# Reading a nanobody interface on PagR

PagR is a bacterial transcriptional repressor. The site of interest spans two helical stretches, with neighbouring strands and loops.

Target sequence: MMEDEGSTTRGDDTTRESPLPELDLVPMGTLCRAAECLKVMAHPQRLQIVDILMESQARQTEMTVNQIARLCGLPPHQACEHLRLLKGYNLLDSERRGRTVIYRIVDPRLPGLLTCIRRCCDIRNPQTS

Starting nanobody: QVQLVESGGGSVQAGGSLRLSCAASGVTDAILNMGWFRQAPGKQREFVAAIYSGAIVPYYADSVKGRFTITRDNAKNTMYLQMDSLKPEDTAVYYCNALVIYSKGTLERYWGQGTQVTVSS

Numbering runs sequentially along each chain rather than by an antibody scheme, and edits always belong to the binder. Nobody has measured binding here: all structures and outcomes are computed. Each variant is compared with the working design, the best so far.

## 1. Y52E and G105H

Q: Suppose Y52E and G105H enter the binder. What happens to binding?

A: It is predicted to weaken. Y52, in CDR2, hydrogen-bonds to the backbone of target M54 and rests against M54, A58 and P111, while CDR3's G105 only grazes the target. The variant has no reliable pose. Glutamate's charge plausibly suits that nonpolar patch poorly.

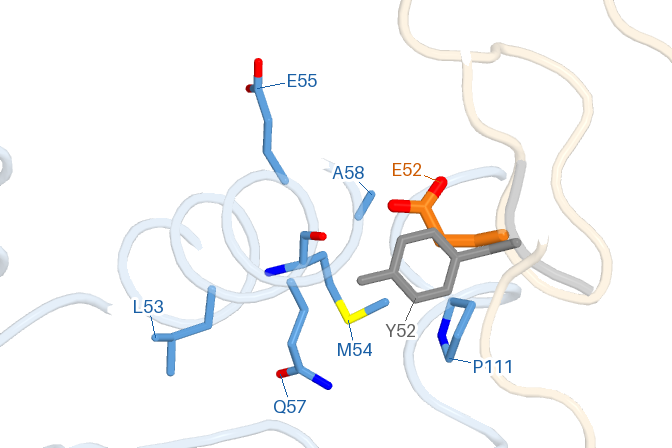
Y52E near target M54, A58 and P111, with the old side chain gray, the new orange and the target blue. Here and below, any dashes link polar atoms that lie close in one sampled model; the description keeps to bonds found in a majority of the models.

## 2. S53G and N97G

Q: Rate S53G with N97G: helps, hurts, or neutral?

A: It hurts badly in the prediction, leaving no dependable pose. S53 only brushes target P111, but CDR3's N97 hydrogen-bonds to target Q60. Glycine lacks that amide, and two glycines may loosen the loops.

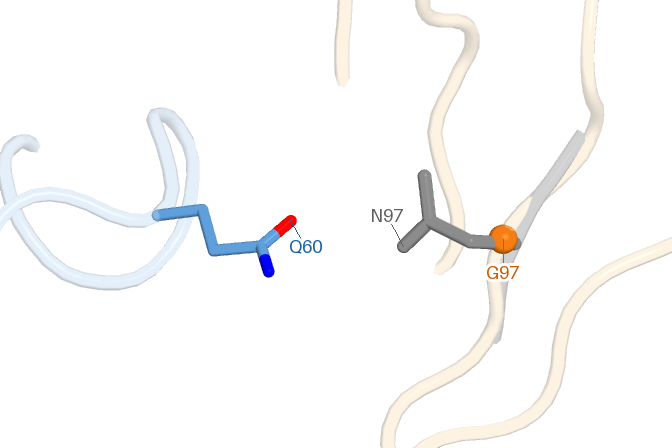
N97G beside target Q60.

## 3. Y52L, G54W, L99F and G105R

Q: Now take Y52L, G54W, L99F and G105R. How does binding respond?

A: Predicted binding falls steeply, and placement becomes uncertain. Leucine lacks Y52's hydroxyl, while larger residues arrive beside target G112, Q57 and D93, respectively. Crowding is possible, but no single edit can be blamed.

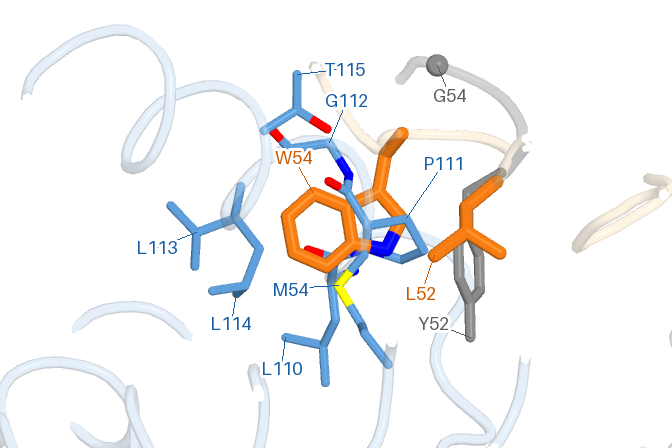
Y52L and G54W overlaid on the earlier pose, near target M54, P111 and G112.

## 4. N33M and I101R

Q: What would N33M and I101R do?

A: They are predicted to weaken binding greatly, with no convincing pose. CDR1's N33 skims target Q57 and A58, and CDR3's I101 leans on target V106. Arginine may be too long and polar for that hydrophobic contact.

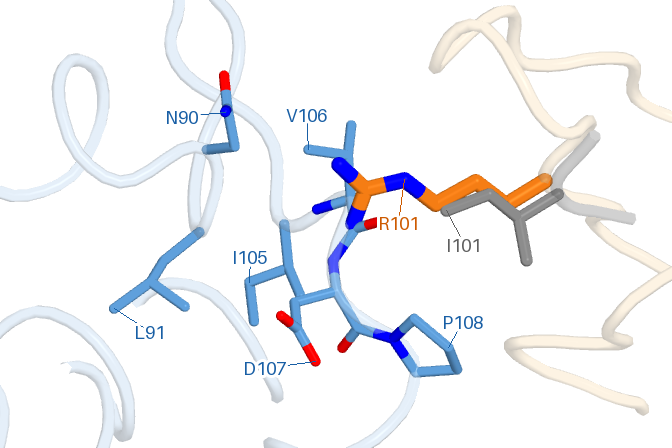
I101R overlaid on the earlier pose, near target V106 and P108.

## 5. S53V and L99Q

Q: Do S53V and L99Q help, hurt, or neither?

A: They help, by prediction, and become part of the working design. L99 merely rests against target Q57, whereas Q99 hydrogen-bonds to it, amide suiting amide. V53 only grazes target P108 and P111, so the new bond is the likelier explanation, though neither edit is isolated.

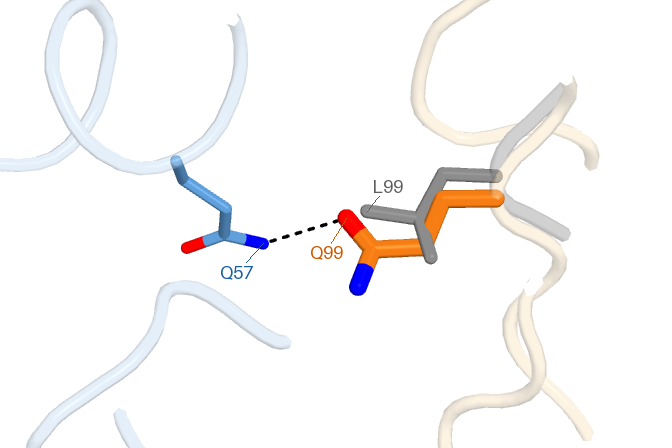
L99Q beside target Q57.

## 6. Y52I and I101Y

Q: Introduce Y52I and I101Y. What happens?

A: Predicted binding drops sharply, without a trustworthy pose. Y52 now bonds to the backbones of target M54 and A58, which isoleucine's side chain cannot do. Tyrosine may also crowd I101's place against target V106 and P108.

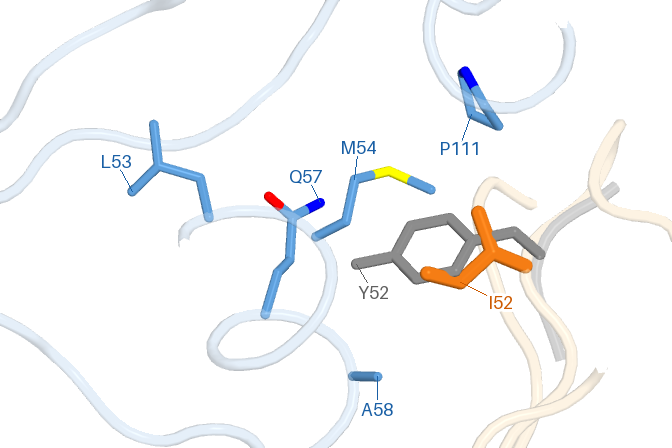
Y52I near target M54, A58 and P111.

## 7. Y52Q, G54S, I101Y and L107E

Q: Suppose we make Y52Q, G54S, I101Y and L107E. What follows?

A: Binding is expected to weaken greatly, and no firm pose emerges. Glutamine can hydrogen-bond but lacks Y52's ring. Glutamate might seem to suit target R104, yet it replaces a leucine that also covers target V106. The four effects cannot be separated.

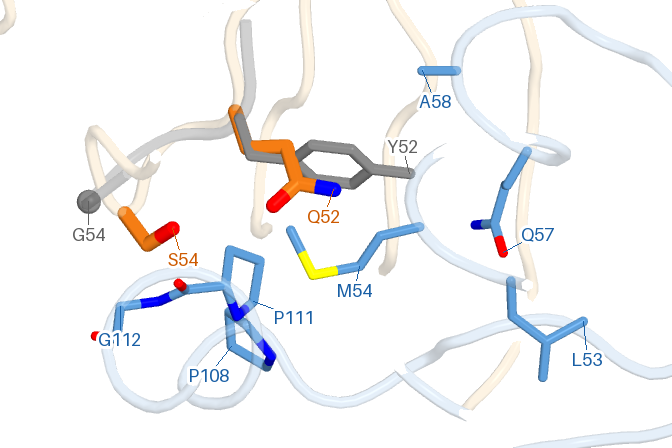
Y52Q and G54S overlaid on the earlier pose, near target M54, A58 and G112.

## 8. Y52S and I56F

Q: How would you rate Y52S with I56F?

A: The pair is predicted to hurt. S52 hardly reaches target M54 and A58, losing tyrosine's backbone bonds and packing. F56 keeps isoleucine's contact with target T115 but loses R119. Gains elsewhere, including a bond from binder G54's backbone to T115, apparently cannot compensate.

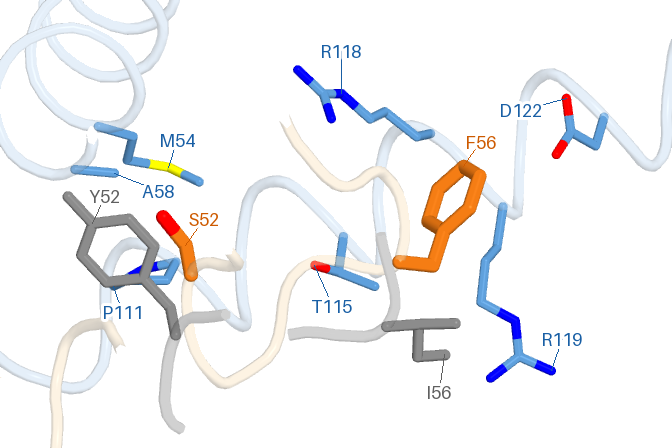
Y52S and I56F near target M54, A58, T115 and R119.

## 9. Y59R and N97D

Q: With Y59R and N97D, where does binding go?

A: Far down, in the prediction, with no settled pose. CDR2's Y59 lies against target M54 and E55, and N97 bonds to target Q60. Arginine could pair with E55, but losing the ring or the amide may cost more.

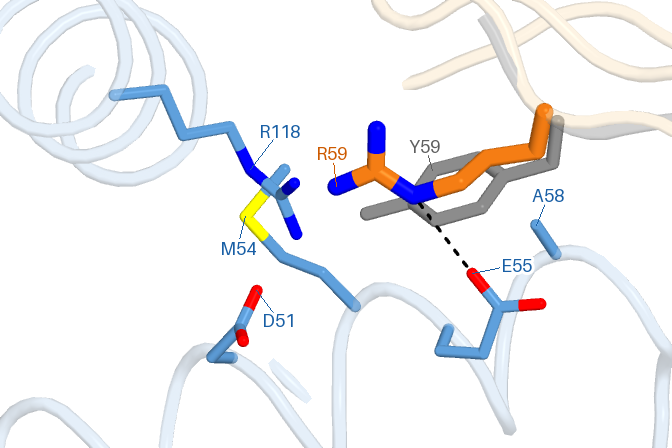
Y59R near target M54, E55 and R118.

## 10. V57A and Q99K

Q: What if we introduce V57A and Q99K?

A: Modelled binding weakens greatly, and placement becomes unreliable. V57 only brushes target T115 and R118. Lysine replaces the amide bonded to target Q57 and may bring positive charge too near target R104.

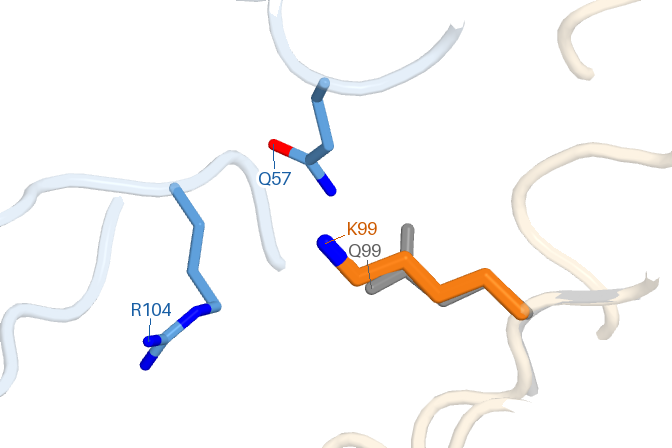
Q99K overlaid on the earlier pose, near target Q57 and R104.

## 11. Y52F and Y59D

Q: Rate Y52F with Y59D: helpful, harmful, or neutral?

A: Very harmful, as modelled, with no credible pose. Phenylalanine keeps Y52's ring but lacks its hydrogen-bonding hydroxyl. Aspartate removes Y59's ring from target M54 and may repel target E55.

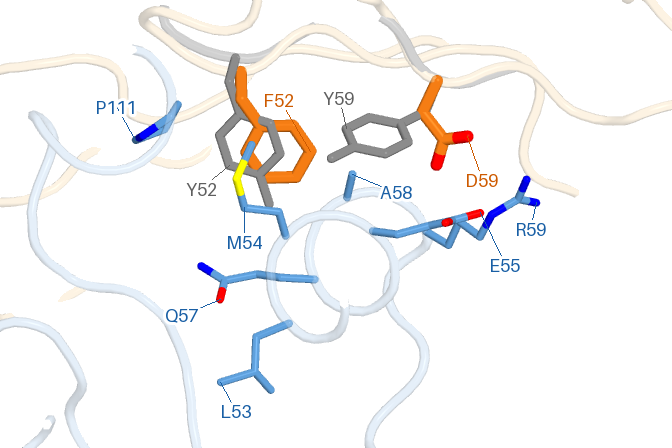
Y52F and Y59D overlaid on the earlier pose, near target M54, E55 and A58.

## 12. Y52K and G54S

Q: Next come Y52K and G54S. What happens to binding?

A: It is predicted to fall steeply, again without a reliable pose. Lysine probably matches target M54, A58 and P111 less well than a flat ring does. Serine's role, at a position skimming target G112 and T115, is unresolved.

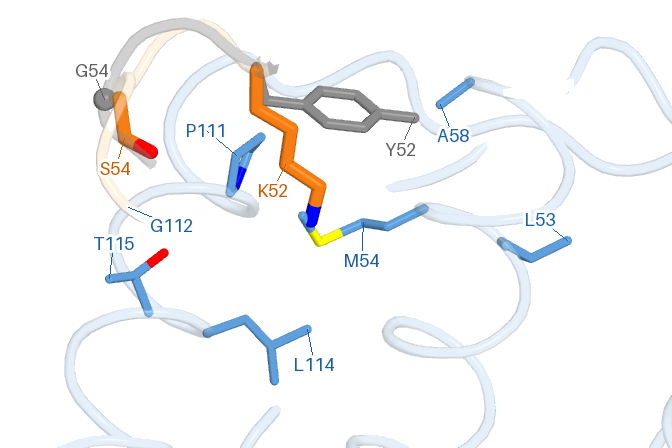
Y52K and G54S overlaid on the earlier pose, near target M54, P111 and G112.

## 13. I101V and L107P

Q: Suppose CDR3 receives I101V and L107P. How would it bind?

A: It is expected to improve, and the working design takes both edits. V101 keeps target V106 but loses P108, which binder A30 picks up. P107 touches target R104 and V106, just as leucine does. These contacts hardly explain the gain, though proline may stiffen the loop.

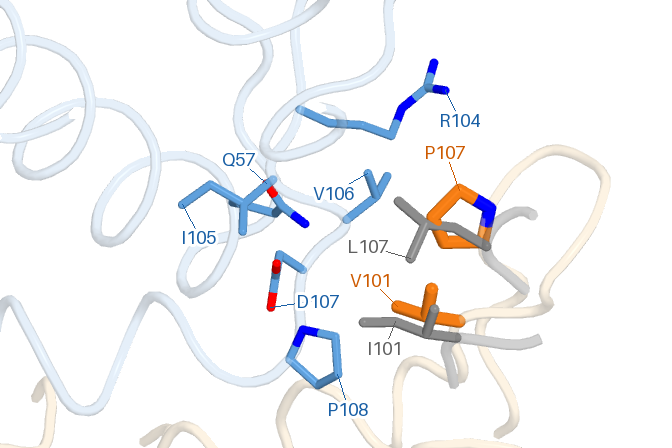
I101V and L107P near target R104, V106 and P108.

## 14. A55G and G105R

Q: What is your verdict on A55G with G105R?

A: Neutral, by prediction, so the working design stands. Where A55 grazes target P111 and T115, G55 bonds to T115 through its backbone. G105 brushes target D93, but arginine finds no lasting contact despite the opposite charge.

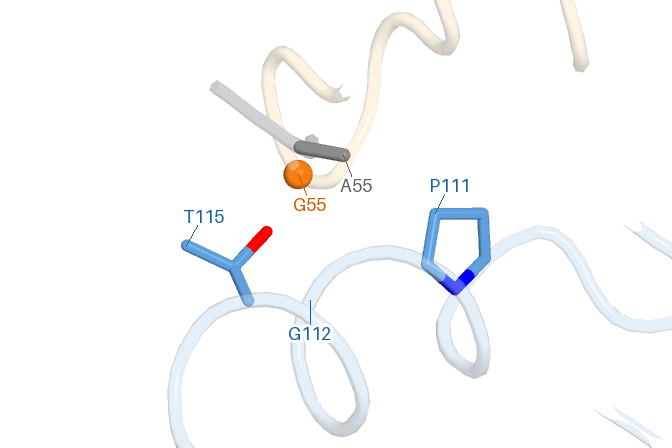
A55G near target P111, G112 and T115.

## 15. G54F and I56L

Q: Bring in G54F and I56L. Does binding move?

A: Predicted binding stays about level, and neither edit is kept. F54 grazes target P108 instead of G112, and L56 loses isoleucine's hold on target T115 and R119. Binder V57 gains target M54, while binder R109 loses its bond to target Q57's backbone. The changes may roughly cancel.

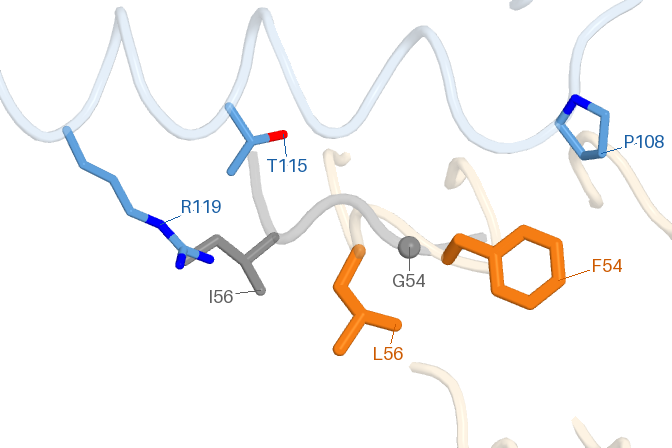
G54F and I56L near target P108, T115 and R119.

## 16. N33D and Y59W

Q: What would follow from N33D and Y59W?

A: Binding is predicted to be much weaker, with no dependable pose. Y59 now lies on target M54, E55 and A58 and bonds to R118. Tryptophan is bulkier and lacks the hydroxyl, while aspartate adds charge beside target Q57. Either could be responsible.

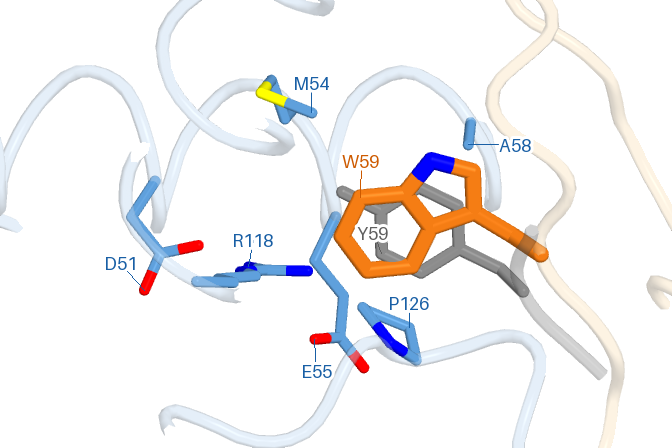
Y59W near target M54, E55, A58 and R118.

## 17. L32I, Y52F, G54I and R109P

Q: Do L32I, Y52F, G54I and R109P help or hurt?

A: They are predicted to hurt. F52 still covers target M54 and P111 but makes no backbone bonds. Proline gives up binder R109's contacts with target Q57 and Q60, and Q99's bond to Q57 disappears too. Residue 32 shifts from target I105 and P111 to V106 and P108, and I54 also reaches P108. The lost bonds seem to outweigh new ones from binder N33 and G105.

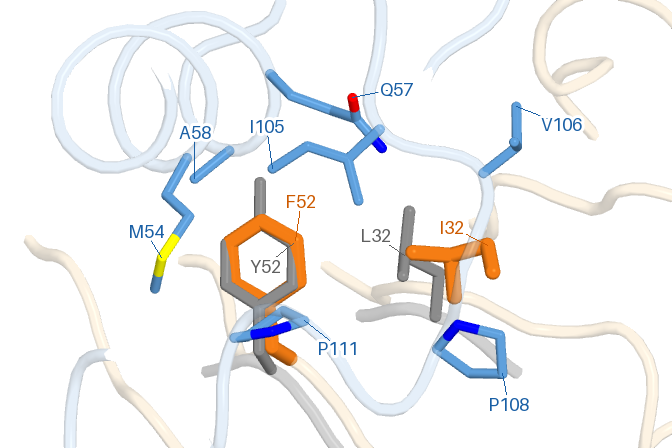
Y52F and L32I near target M54, V106, P108 and P111.

## 18. G54V, A55G, G105R and R109Q

Q: Introduce G54V, A55G, G105R and R109Q. What happens to binding?

A: Predicted binding increases, and all four edits are kept. Where glycine only grazes target G112, V54 makes a backbone-to-backbone bond with it and nestles against target P108 and R109. Binder Q109 trades arginine's bond to target Q57's backbone for one to Q60, and Q99 takes over that backbone. G55 and R105 touch only lightly and are neutral together in variant 14, suggesting that G54V, R109Q or the combination matters.

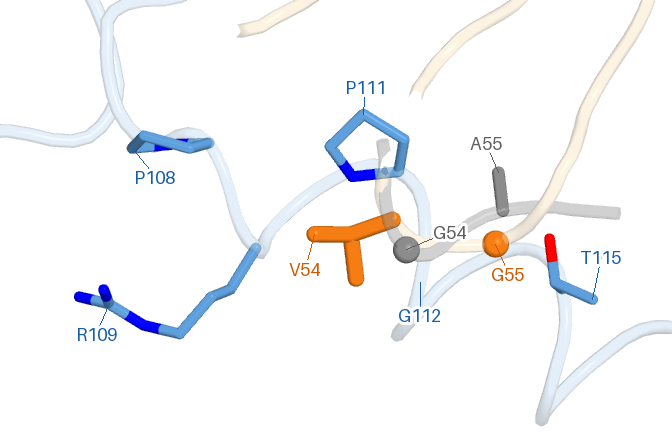
G54V and A55G near target P108, R109, G112 and T115.

## The resulting design

The best design carries S53V, G54V, A55G, L99Q, I101V, G105R, L107P and R109Q. Its predicted binding is far better than the start's, with moderate confidence in the interface.

Final sequence: QVQLVESGGGSVQAGGSLRLSCAASGVTDAILNMGWFRQAPGKQREFVAAIYVVGIVPYYADSVKGRFTITRDNAKNTMYLQMDSLKPEDTAVYYCNAQVVYSKRTPEQYWGQGTQVTVSS

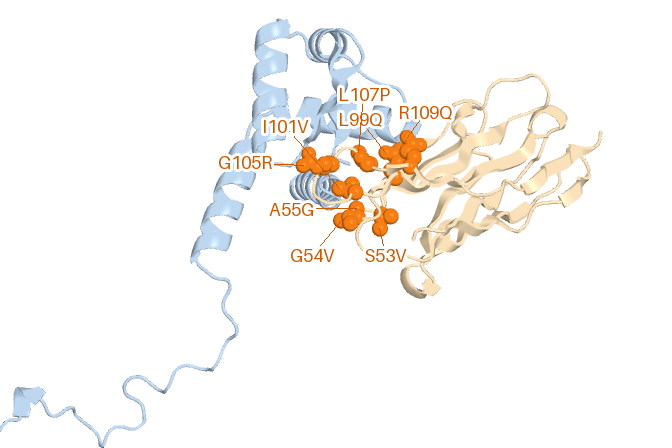
The final complex, with the target pale blue, the binder pale orange and changed side chains as orange spheres.

## What PagR wants

The predictions favor tyrosine at binder 52, covering target M54, A58 and P111 and bonding to M54's backbone, and another at 59, against M54, E55 and A58. Every variant replacing either fares worse, though always alongside other edits. Framework F37 and F47 support the interface in the starting and final models, at target Q60 and at A58 and R59 respectively.

They also favor neutral amides facing the target's glutamines: binder Q99 for Q57, and N97 and Q109 for Q60. Compact nonpolar residues suit the remaining surface: binder V54 at P108, V101 at V106, and P107 at R104.

The modelled outcomes argue against charge at binder 52, 59, 97 or 99, bulk at 101, and sacrificing hydrogen bonds for packing alone.